The target was a peptidyl-prolyl cis-trans isomerase, an enzyme that speeds the rotation of peptide bonds preceding proline. The chain modelled may be a single domain of it. The binder was a nanobody, a single antibody domain that meets its target mainly through three loops, CDR1 to CDR3. Both are numbered sequentially along the chains shown.

Target sequence: MEITQTTIEVIKPGDGVNFPSAGDIVTLHYIGTLTDGKVFDSTRDRNSPLTMRIGVGQVIIGLDNAILLMSLGARCRLEIPAHDAYGSRGAGTAIPPNAALIYDVELLGIKQ

Starting nanobody: QVQLAESGGGLVQAGGSLRLSCAASGRLFISGVQGWFRQAPGKERDFVAGISYSGDSTYYADSVKGRFTITRDNYKNTLYLQMDSLKPEDTAVYYCKGFESRGSGYRGTNVWGQGTLVTVSS

The two are predicted to dock like this:
Amino acid sequence: MEITQTTIEVIKPGDGVNFPSAGDIVTLHYIGTLTDGKVFDSTRDRNSPLTMRIGVGQVIIGLDNAILLMSLGARCRLEIPAHDAYGSRGAGTAIPPNAALIYDVELLGIKQ
Amino acid sequence: QVQLAESGGGLVQAGGSLRLSCAASGRLFISGVQGWFRQAPGKERDFVAGISYSGDSTYYADSVKGRFTITRDNYKNTLYLQMDSLKPEDTAVYYCKGFESRGSGYRGTNVWGQGTLVTVSS
């Protein structure tokens, strides 16, 4: 059995109205962890939100698509299977092969 | 302009099932992520389920995981939500969301349906 779905748990609801479209610039805070709790990346640790273009393949597909489904101000916990993350190759020394990833992500801004 | 039309809502007892459909005029499946959202009275519109354009990736709210299944039929240009093991807290107006691209670029507009009411009685 292959896990093919990302789970989105709402920690803080957004406004329910303003959703990013593919190609928008978004501002995010996030903490990425492995399933054992080990942090592999965190904008909160460096106190610097990420600004990026969403929906264009610049991040793992699970995160890229999940953010398109969030409204402005939402904070969500994402459980992303390896298939929608780094797959069987992993990434460097931080992300092992076949790793599912946990993101705590907050959508701070949308700029079209 | 592309239009989305939801159907399949209604009154059902807890533990029951419903299948929602979202028919699209035009090709909303060309880009982005499409999905279902719901709005309970007095609450913000919340995510329920999503599906990538390719169909390879599905996304679910934690509250519906294991009970709801999103699928799509590219021939009929229709998005489906199978809702099983329904609970009173699933009561809401359910909306279909898509994306209408403008021109040849990635820019465009989010498109919403009019909504279909689902009421789950205890």
């Amino acid at each position: 059995m292959e896990i093919t779905q990302t789970t989105i748990e709402v920690i803080k609801p957004g406004d329910g109205v303003n959703f990013p479209s593919a190609g928008d610039i978004v501002t995010l805070h996030y903490i990425g962890t492995l399933t054992d709790g080990k942090v592999f990346d965190s904008t909160r640790d460096r106190n610097s939100p990420l600004t990026m273009r969403i929906g264009v393949g610049q991040v793992i597909i699970g995160l890229d698509n999940a953010i398109l489904l969030m409204s402005l101000g939402a904070r969500c916990r994402l459980e992303i299977p390896a298939h929608d993350a780094y797959g069987s190759r992993g990434a460097g020394t931080a992300i092992p092969p076949n790793a599912a990833l946990i993101y705590d992500v907050e959508l701070l801004g949308i700029k079209q | 302009q592309v239009q989305l039309a939801e159907s399949g809502g209604g009154l059902v007892q807890a533990g029951g099932s419903l299948r929602l459909s979202c028919a699209a005029s035009g090709r909303l499946f060309i880009s982005g992520v499409q999905g279902w959202f719901r709005q309970a009275p007095g609450k913000e519109r919340d995510f329920v389920a999503g599906i990538s354009y390719s169909g390879d990736s599905t996304y679910y709210a934690d509250s519906v995981k294991g009970r709801f299944t999103i699928t799509r039929d590219n021939y009929k240009n229709t998005l489906y939500l199978q809702m099983d093991s329904l609970k009173p807290e699933d009561t809401a107006v359910y909306y279909c969301k898509g994306f209408e691209s403008r021109g040849s670029g990635y820019r465009g507009t989010n498109v919403w349906g009019q909504g279909t009411l689902v009421t789950v009685s205890s």

The complexes were computer models, and every statement about binding below is a prediction drawn from them, not a measurement.

The site on the target combined a strand (T6 to E9), a loop (F19 to A22) and a helix presenting I61, G62, N65, L68 and L69. Its surface was partly greasy and partly polar, with acidic residues E9, D24 and D84 around it. In the starting nanobody, V33 and Y59 lay against the helix, Y60 and D62 paired with the strand through their backbones, and N110 hydrogen-bonded to the F19–S21 loop. Each mutant below was built on the template, meaning the best design so far, which at first was this starting nanobody.

### Mutant 1: Y106R

Y106, in CDR3, packed against G23 of the target. The substitution exchanged its aromatic ring for a long, positively charged side chain. The Y106R nanobody was predicted to bind the target more tightly than the template, and it became the new template. R106 made only marginal contact with A22, G55 and V56, so the contacts do not explain the gain.

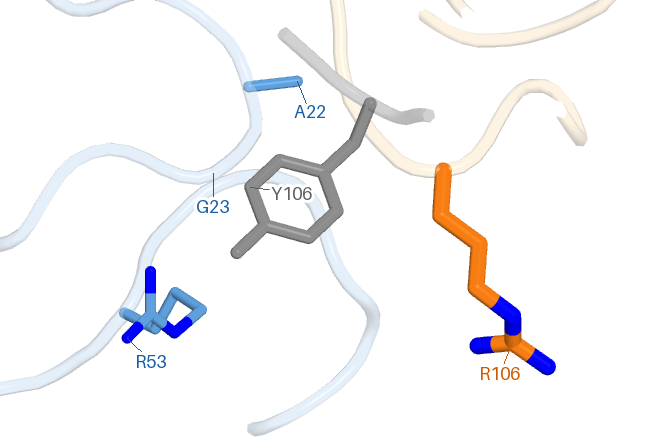
Close-up of Y106R, with the old side chain in gray, the new one in orange, and target residues A22, G23 and R53 in blue. The close-ups each come from a single predicted structure, whose polar contacts are dashed; the description keeps to bonds found in a majority of the models.

### Mutant 2: D56Y

D56, in CDR2, lay at the edge of the interface, just brushing H83 of the target. The substitution put a large aromatic residue there. The D56Y mutant was expected to show binding on par with the template, which was retained. Y56 did pack on H83, and the binder's R107 formed a salt bridge with D24, while R45 gave up its packing on G16. These shifts brought no predicted net benefit, perhaps because H83 sits at the margin of the site.

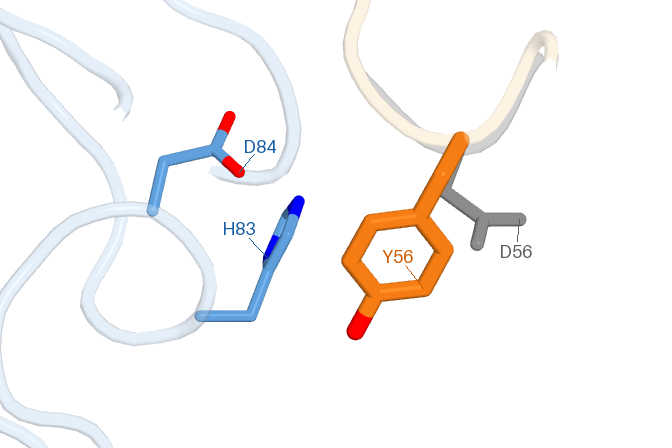
Close-up of D56Y beside target residues H83 and D84.

### Mutant 3: Y59F/N110K

Two substitutions were made together. Y59, in CDR2, packed on T6, G62, N65 and L69 and hydrogen-bonded to N65. N110, in CDR3, hydrogen-bonded through its side chain to the backbone of P20 and to S21. Set against the template, the double mutant was predicted to be far inferior, and the template stood. Neither new side chain could be placed with confidence. Phenylalanine lacks the hydroxyl that tyrosine can use for hydrogen bonding, but this pair cannot show which change did the harm.

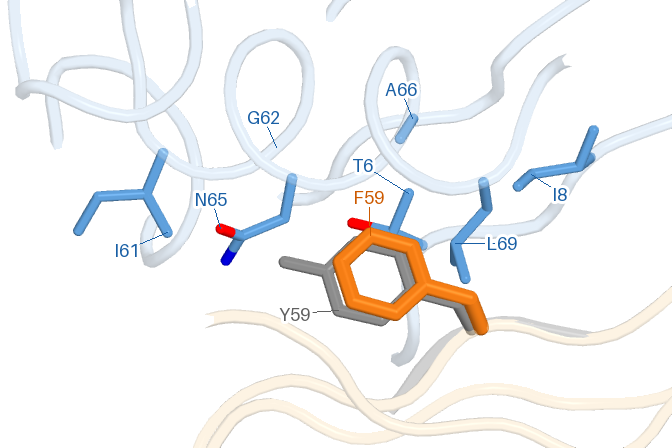
Close-up of Y59F among target residues T6, I8, I61, G62, N65, A66 and L69.

### Mutant 4: N110K

Here the lysine was tested alone, replacing the same N110 and its hydrogen bonds to P20 and S21. The prediction marked N110K as strongly affinity-lowering, and the template was kept. K110 still hydrogen-bonded to S21 and to the backbone of F19, and it packed on F19 as well. Elsewhere, the backbone pairing of T58 with T6 disappeared. The local contacts do not account for so large a loss; the longer, charged side chain may simply have suited this spot poorly.

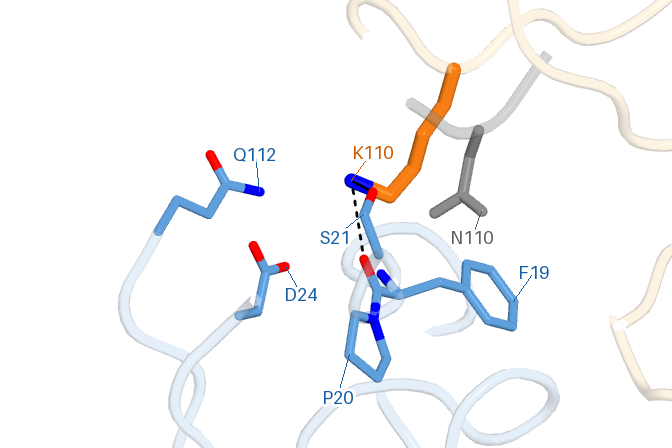
Close-up of N110K near target residues F19, P20, S21, D24 and Q112.

### Mutant 5: V33A

V33, in CDR1, packed on N65, L68 and L69 of the target helix. Alanine kept the nonpolar character but removed much of the bulk. In comparison to the template, the V33A nanobody showed a large predicted loss of affinity, and it was not carried forward. A33 had no reliably modelled position. The likely reason is that the smaller side chain covered less of the greasy helix surface.

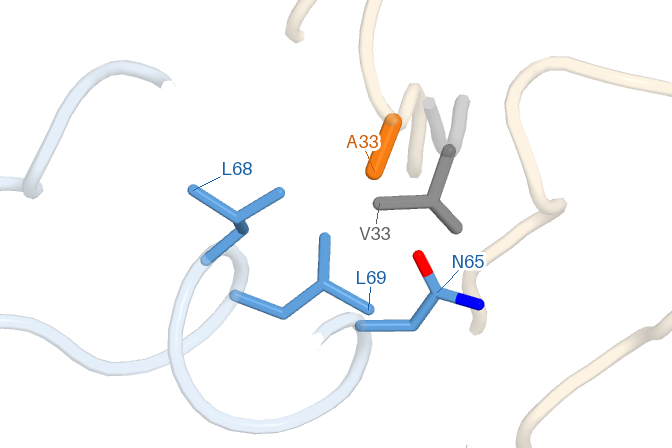
Close-up of V33A facing target residues N65, L68 and L69.

### Mutant 6: S52L/N110A

S52, in CDR2, only grazed N65, whereas N110 held its hydrogen bonds to the P20 backbone and S21. This mutant changed both. It was predicted to bind the target much more loosely than the template, which remained in place. L52 packed on N65 and R106 on V56, but A110 kept no lasting contact with the target. Alanine's side chain cannot hydrogen-bond, which may have contributed, although the effect of S52L was not separated out.

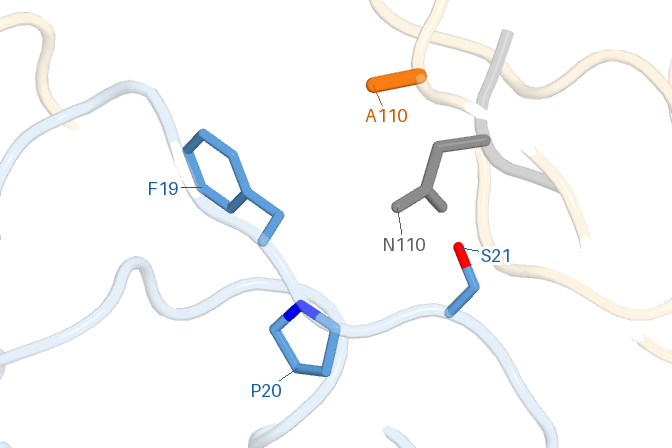
Close-up of N110A by target residues F19, P20 and S21.

### Mutant 7: Y59W

Y59 was now changed alone, from its place against T6, G62, N65 and L69 with a hydrogen bond to N65. Tryptophan is also aromatic, but larger. The Y59W mutant was expected to show much weaker binding than the template, which did not change. The model gave W59 no dependable position. The bigger ring system probably did not fit where tyrosine had.

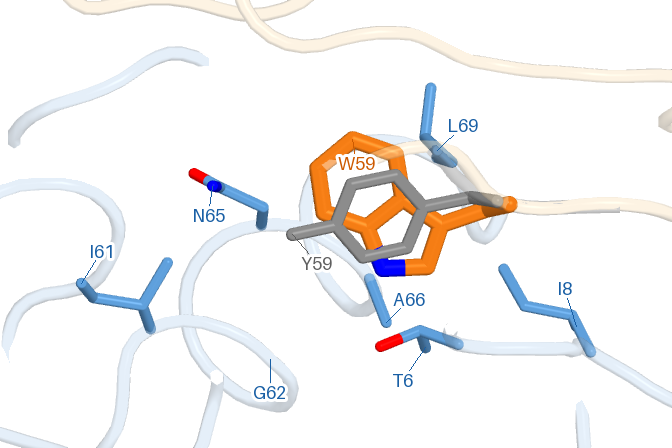
Close-up of Y59W among target residues T6, I8, I61, G62, N65, A66 and L69.

### Mutant 8: N110L

The asparagine that hydrogen-bonded to the P20 backbone and S21 was replaced by leucine, similar in size but nonpolar. Set against the template, N110L was predicted to be far inferior and was set aside. L110 was not confidently placed. Its side chain cannot form hydrogen bonds, a plausible reason for the loss.

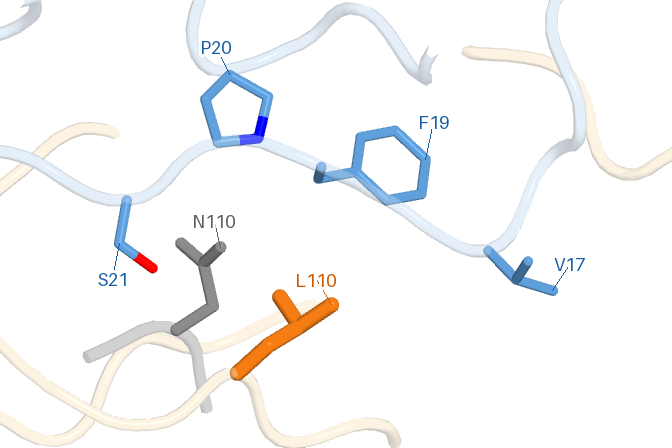
Close-up of N110L near target residues V17, F19, P20 and S21.

### Mutant 9: F99E/E100D

Both substitutions fell in CDR3. F99 packed on A22, while E100 had no steady contact with the target. The prediction classed the double mutant as affinity-enhancing, and it became the new template. E99 made only slight contact with S21 and A22, and D100 made none that lasted. Elsewhere, Y59 gained a hydrogen bond to the backbone of I61, and R45 lost its packing on G16. That new bond may have helped, but the two substitutions cannot be credited separately.

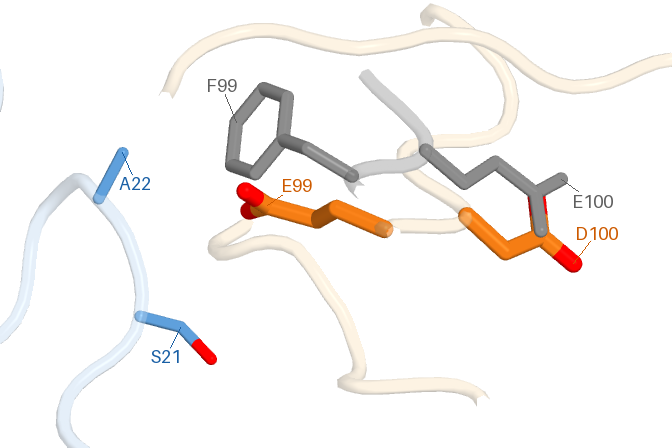
Close-up of F99E and E100D beside target residues S21 and A22.

### Mutant 10: F29L/E99F

F29, in CDR1, had no steady contact with the target, and E99 touched S21 and A22 only lightly. This mutant put leucine at 29 and returned phenylalanine to 99, leaving D100 in place. In comparison to the template, it showed a predicted loss of affinity, so the template stayed. F99 packed on S21 and A22, and Y59 on I8, but the hydrogen bond from Y59 to the I61 backbone was gone. Its loss may have outweighed the added packing, though F29L could also have played a part.

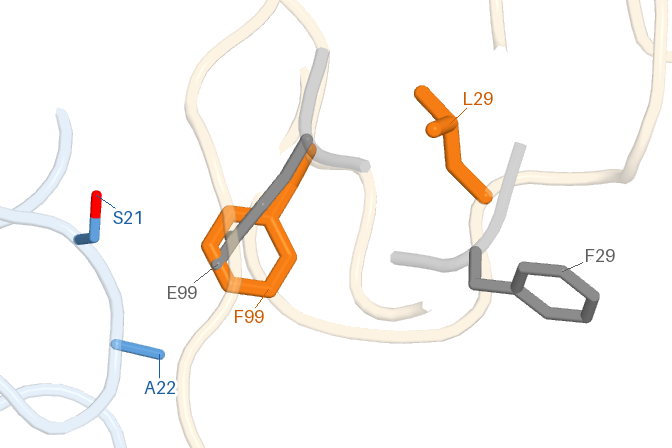
Close-up of E99F and F29L, with target residues S21 and A22.

### Mutant 11: Y59R/G108S

Y59 packed on T6, G62, N65 and L69 and hydrogen-bonded to N65 and the I61 backbone. G108, in CDR3, used its own backbone to hydrogen-bond to S21. With both replaced, the nanobody was predicted to bind the target much more loosely than the template, which was kept. Neither R59 nor S108 had a trustworthy position. Arginine lacks tyrosine's aromatic ring, a likely handicap against the helix, but the share due to G108S is unknown.

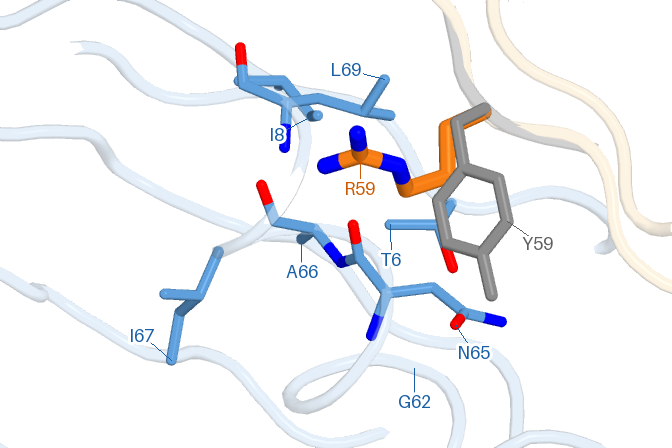
Close-up of Y59R, laid onto the earlier design's pose, with target residues T6, I8, G62, N65, A66, I67 and L69.

### Mutant 12: S31M/Y59Q

S31, in CDR1, made light contact with A22 and G55, and Y59 held the same packing and hydrogen bonds as before. The paired substitutions were expected to give much weaker binding than the template, and they were not adopted. Both new side chains were poorly defined in the model. Glutamine is polar but has no aromatic ring, which may explain part of the loss; S31M was not tested alone.

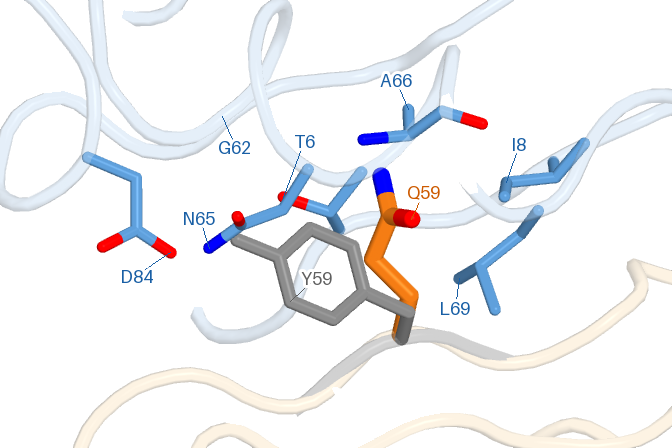
Close-up of Y59Q, laid onto the earlier design's pose, with target residues T6, I8, G62, N65, A66, L69 and D84.

### Mutant 13: R106S

In the current template, R106 had no steady contact with the target. Serine removed both its length and its charge. Set against the template, R106S was predicted to be indistinguishable in binding, and the template was left as it was. S106 merely skimmed A22. With so little contact before or after, a small effect is unsurprising, and arginine's charge appears not to be essential here.

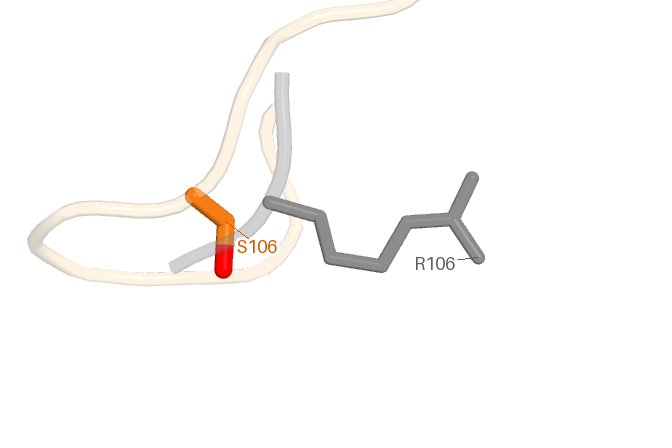
Close-up of R106S, where no target residue is close enough to be drawn.

### Mutant 14: S57D/Y59E

S57, in CDR2, hydrogen-bonded to D84, and beside it Y59 packed on the helix and hydrogen-bonded to N65 and the I61 backbone. Both became acidic. The prediction marked the double mutant as strongly affinity-lowering, and it was discarded. Neither new side chain was confidently placed. Acidic residues near the target's D84 would be expected to meet like charge, and E59 also lacked an aromatic ring, but the two effects cannot be divided.

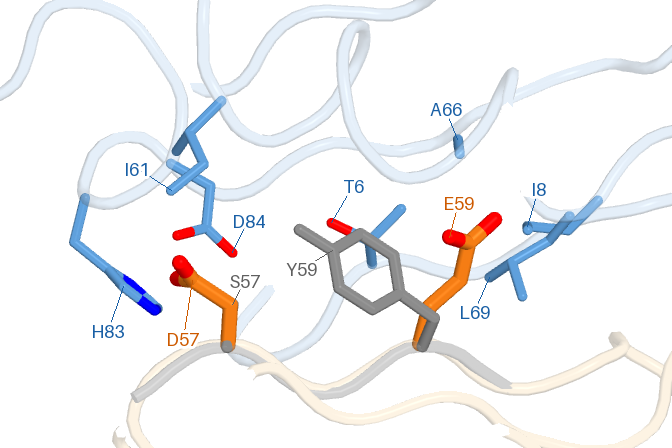
Close-up of Y59E and S57D, laid onto the earlier design's pose, with target residues T6, I8, I61, A66, L69, H83 and D84.

### Mutant 15: S31L/S57R

S31 lightly touched A22 and G55, while S57 hydrogen-bonded to D84. The substitutions brought in a greasy side chain and a positively charged one. In comparison to the template, this nanobody showed a large predicted loss of affinity, and the template held. R57 did form a salt bridge with D84 and packed on I61, and R45 packed on G16. However, T58 lost its backbone pairing with T6, and Y59 lost its packing on G62 and its hydrogen bond to I61. The new salt bridge probably did not repay those losses.

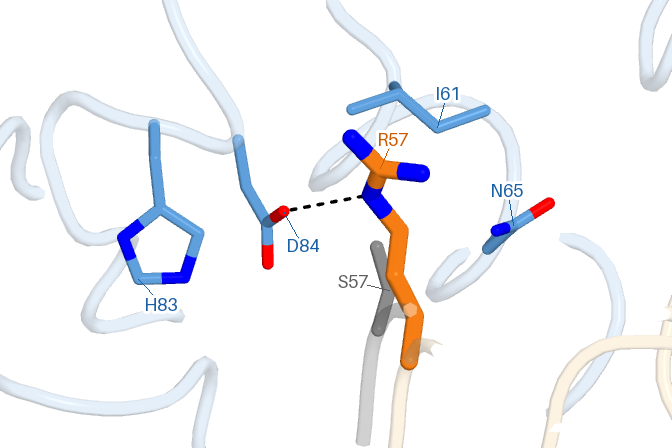
Close-up of S57R near target residues I61, N65, H83 and D84.

### Mutant 16: T109K

T109, in CDR3, made slight contact with S21. Lysine added length and a positive charge. The T109K nanobody was predicted to bind the target just like the template, so no change was carried forward. K109 also touched S21 only slightly, in keeping with a position that contributes little.

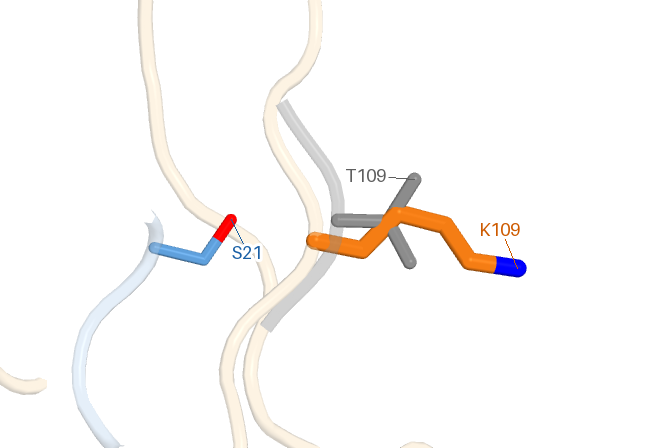
Close-up of T109K beside target residue S21.

### The final design

The best design was therefore the product of mutant 9, carrying Y106R, F99E and E100D. It was predicted to bind far more strongly than the starting nanobody.

Final nanobody: QVQLAESGGGLVQAGGSLRLSCAASGRLFISGVQGWFRQAPGKERDFVAGISYSGDSTYYADSVKGRFTITRDNYKNTLYLQMDSLKPEDTAVYYCKGEDSRGSGRRGTNVWGQGTLVTVSS

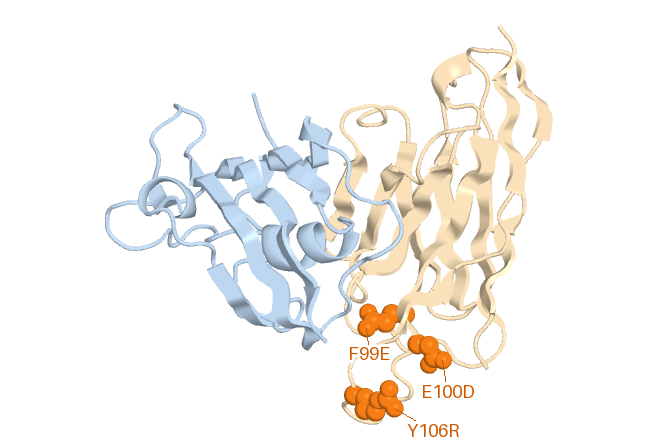
The whole final complex, with the target in pale blue, the binder in pale orange, and the side chains that differ from the start shown as orange spheres.

### What this target wants from a binder

The predictions favor a binder that covers the target's helix with well-fitted side chains and meets the F19–S21 loop with polar ones. At 59, they favor tyrosine, which combines an aromatic ring with hydrogen bonding to N65 and I61. Tryptophan failed there on its own; phenylalanine, arginine, glutamine and glutamate failed only in company with other substitutions. At 33, valine's bulk is favored over alanine against N65, L68 and L69.

At 110, asparagine is favored. Lysine and leucine each did badly alone, and alanine did so alongside S52L. Since lysine kept hydrogen bonds there, bonding capacity alone is not enough. At 57, the small, polar serine facing D84 looks best kept, although aspartate and arginine were tried only in pairs.

The rim is more forgiving. Positions 56 and 109 tolerated change, and at 106 arginine was favored over tyrosine but matched by serine. At 99, glutamate seems preferable to phenylalanine, a tentative lesson because other substitutions accompanied both tests. Overall, the predictions advise against trading the central contacts for extra bulk or charge, even when a new contact appears in return.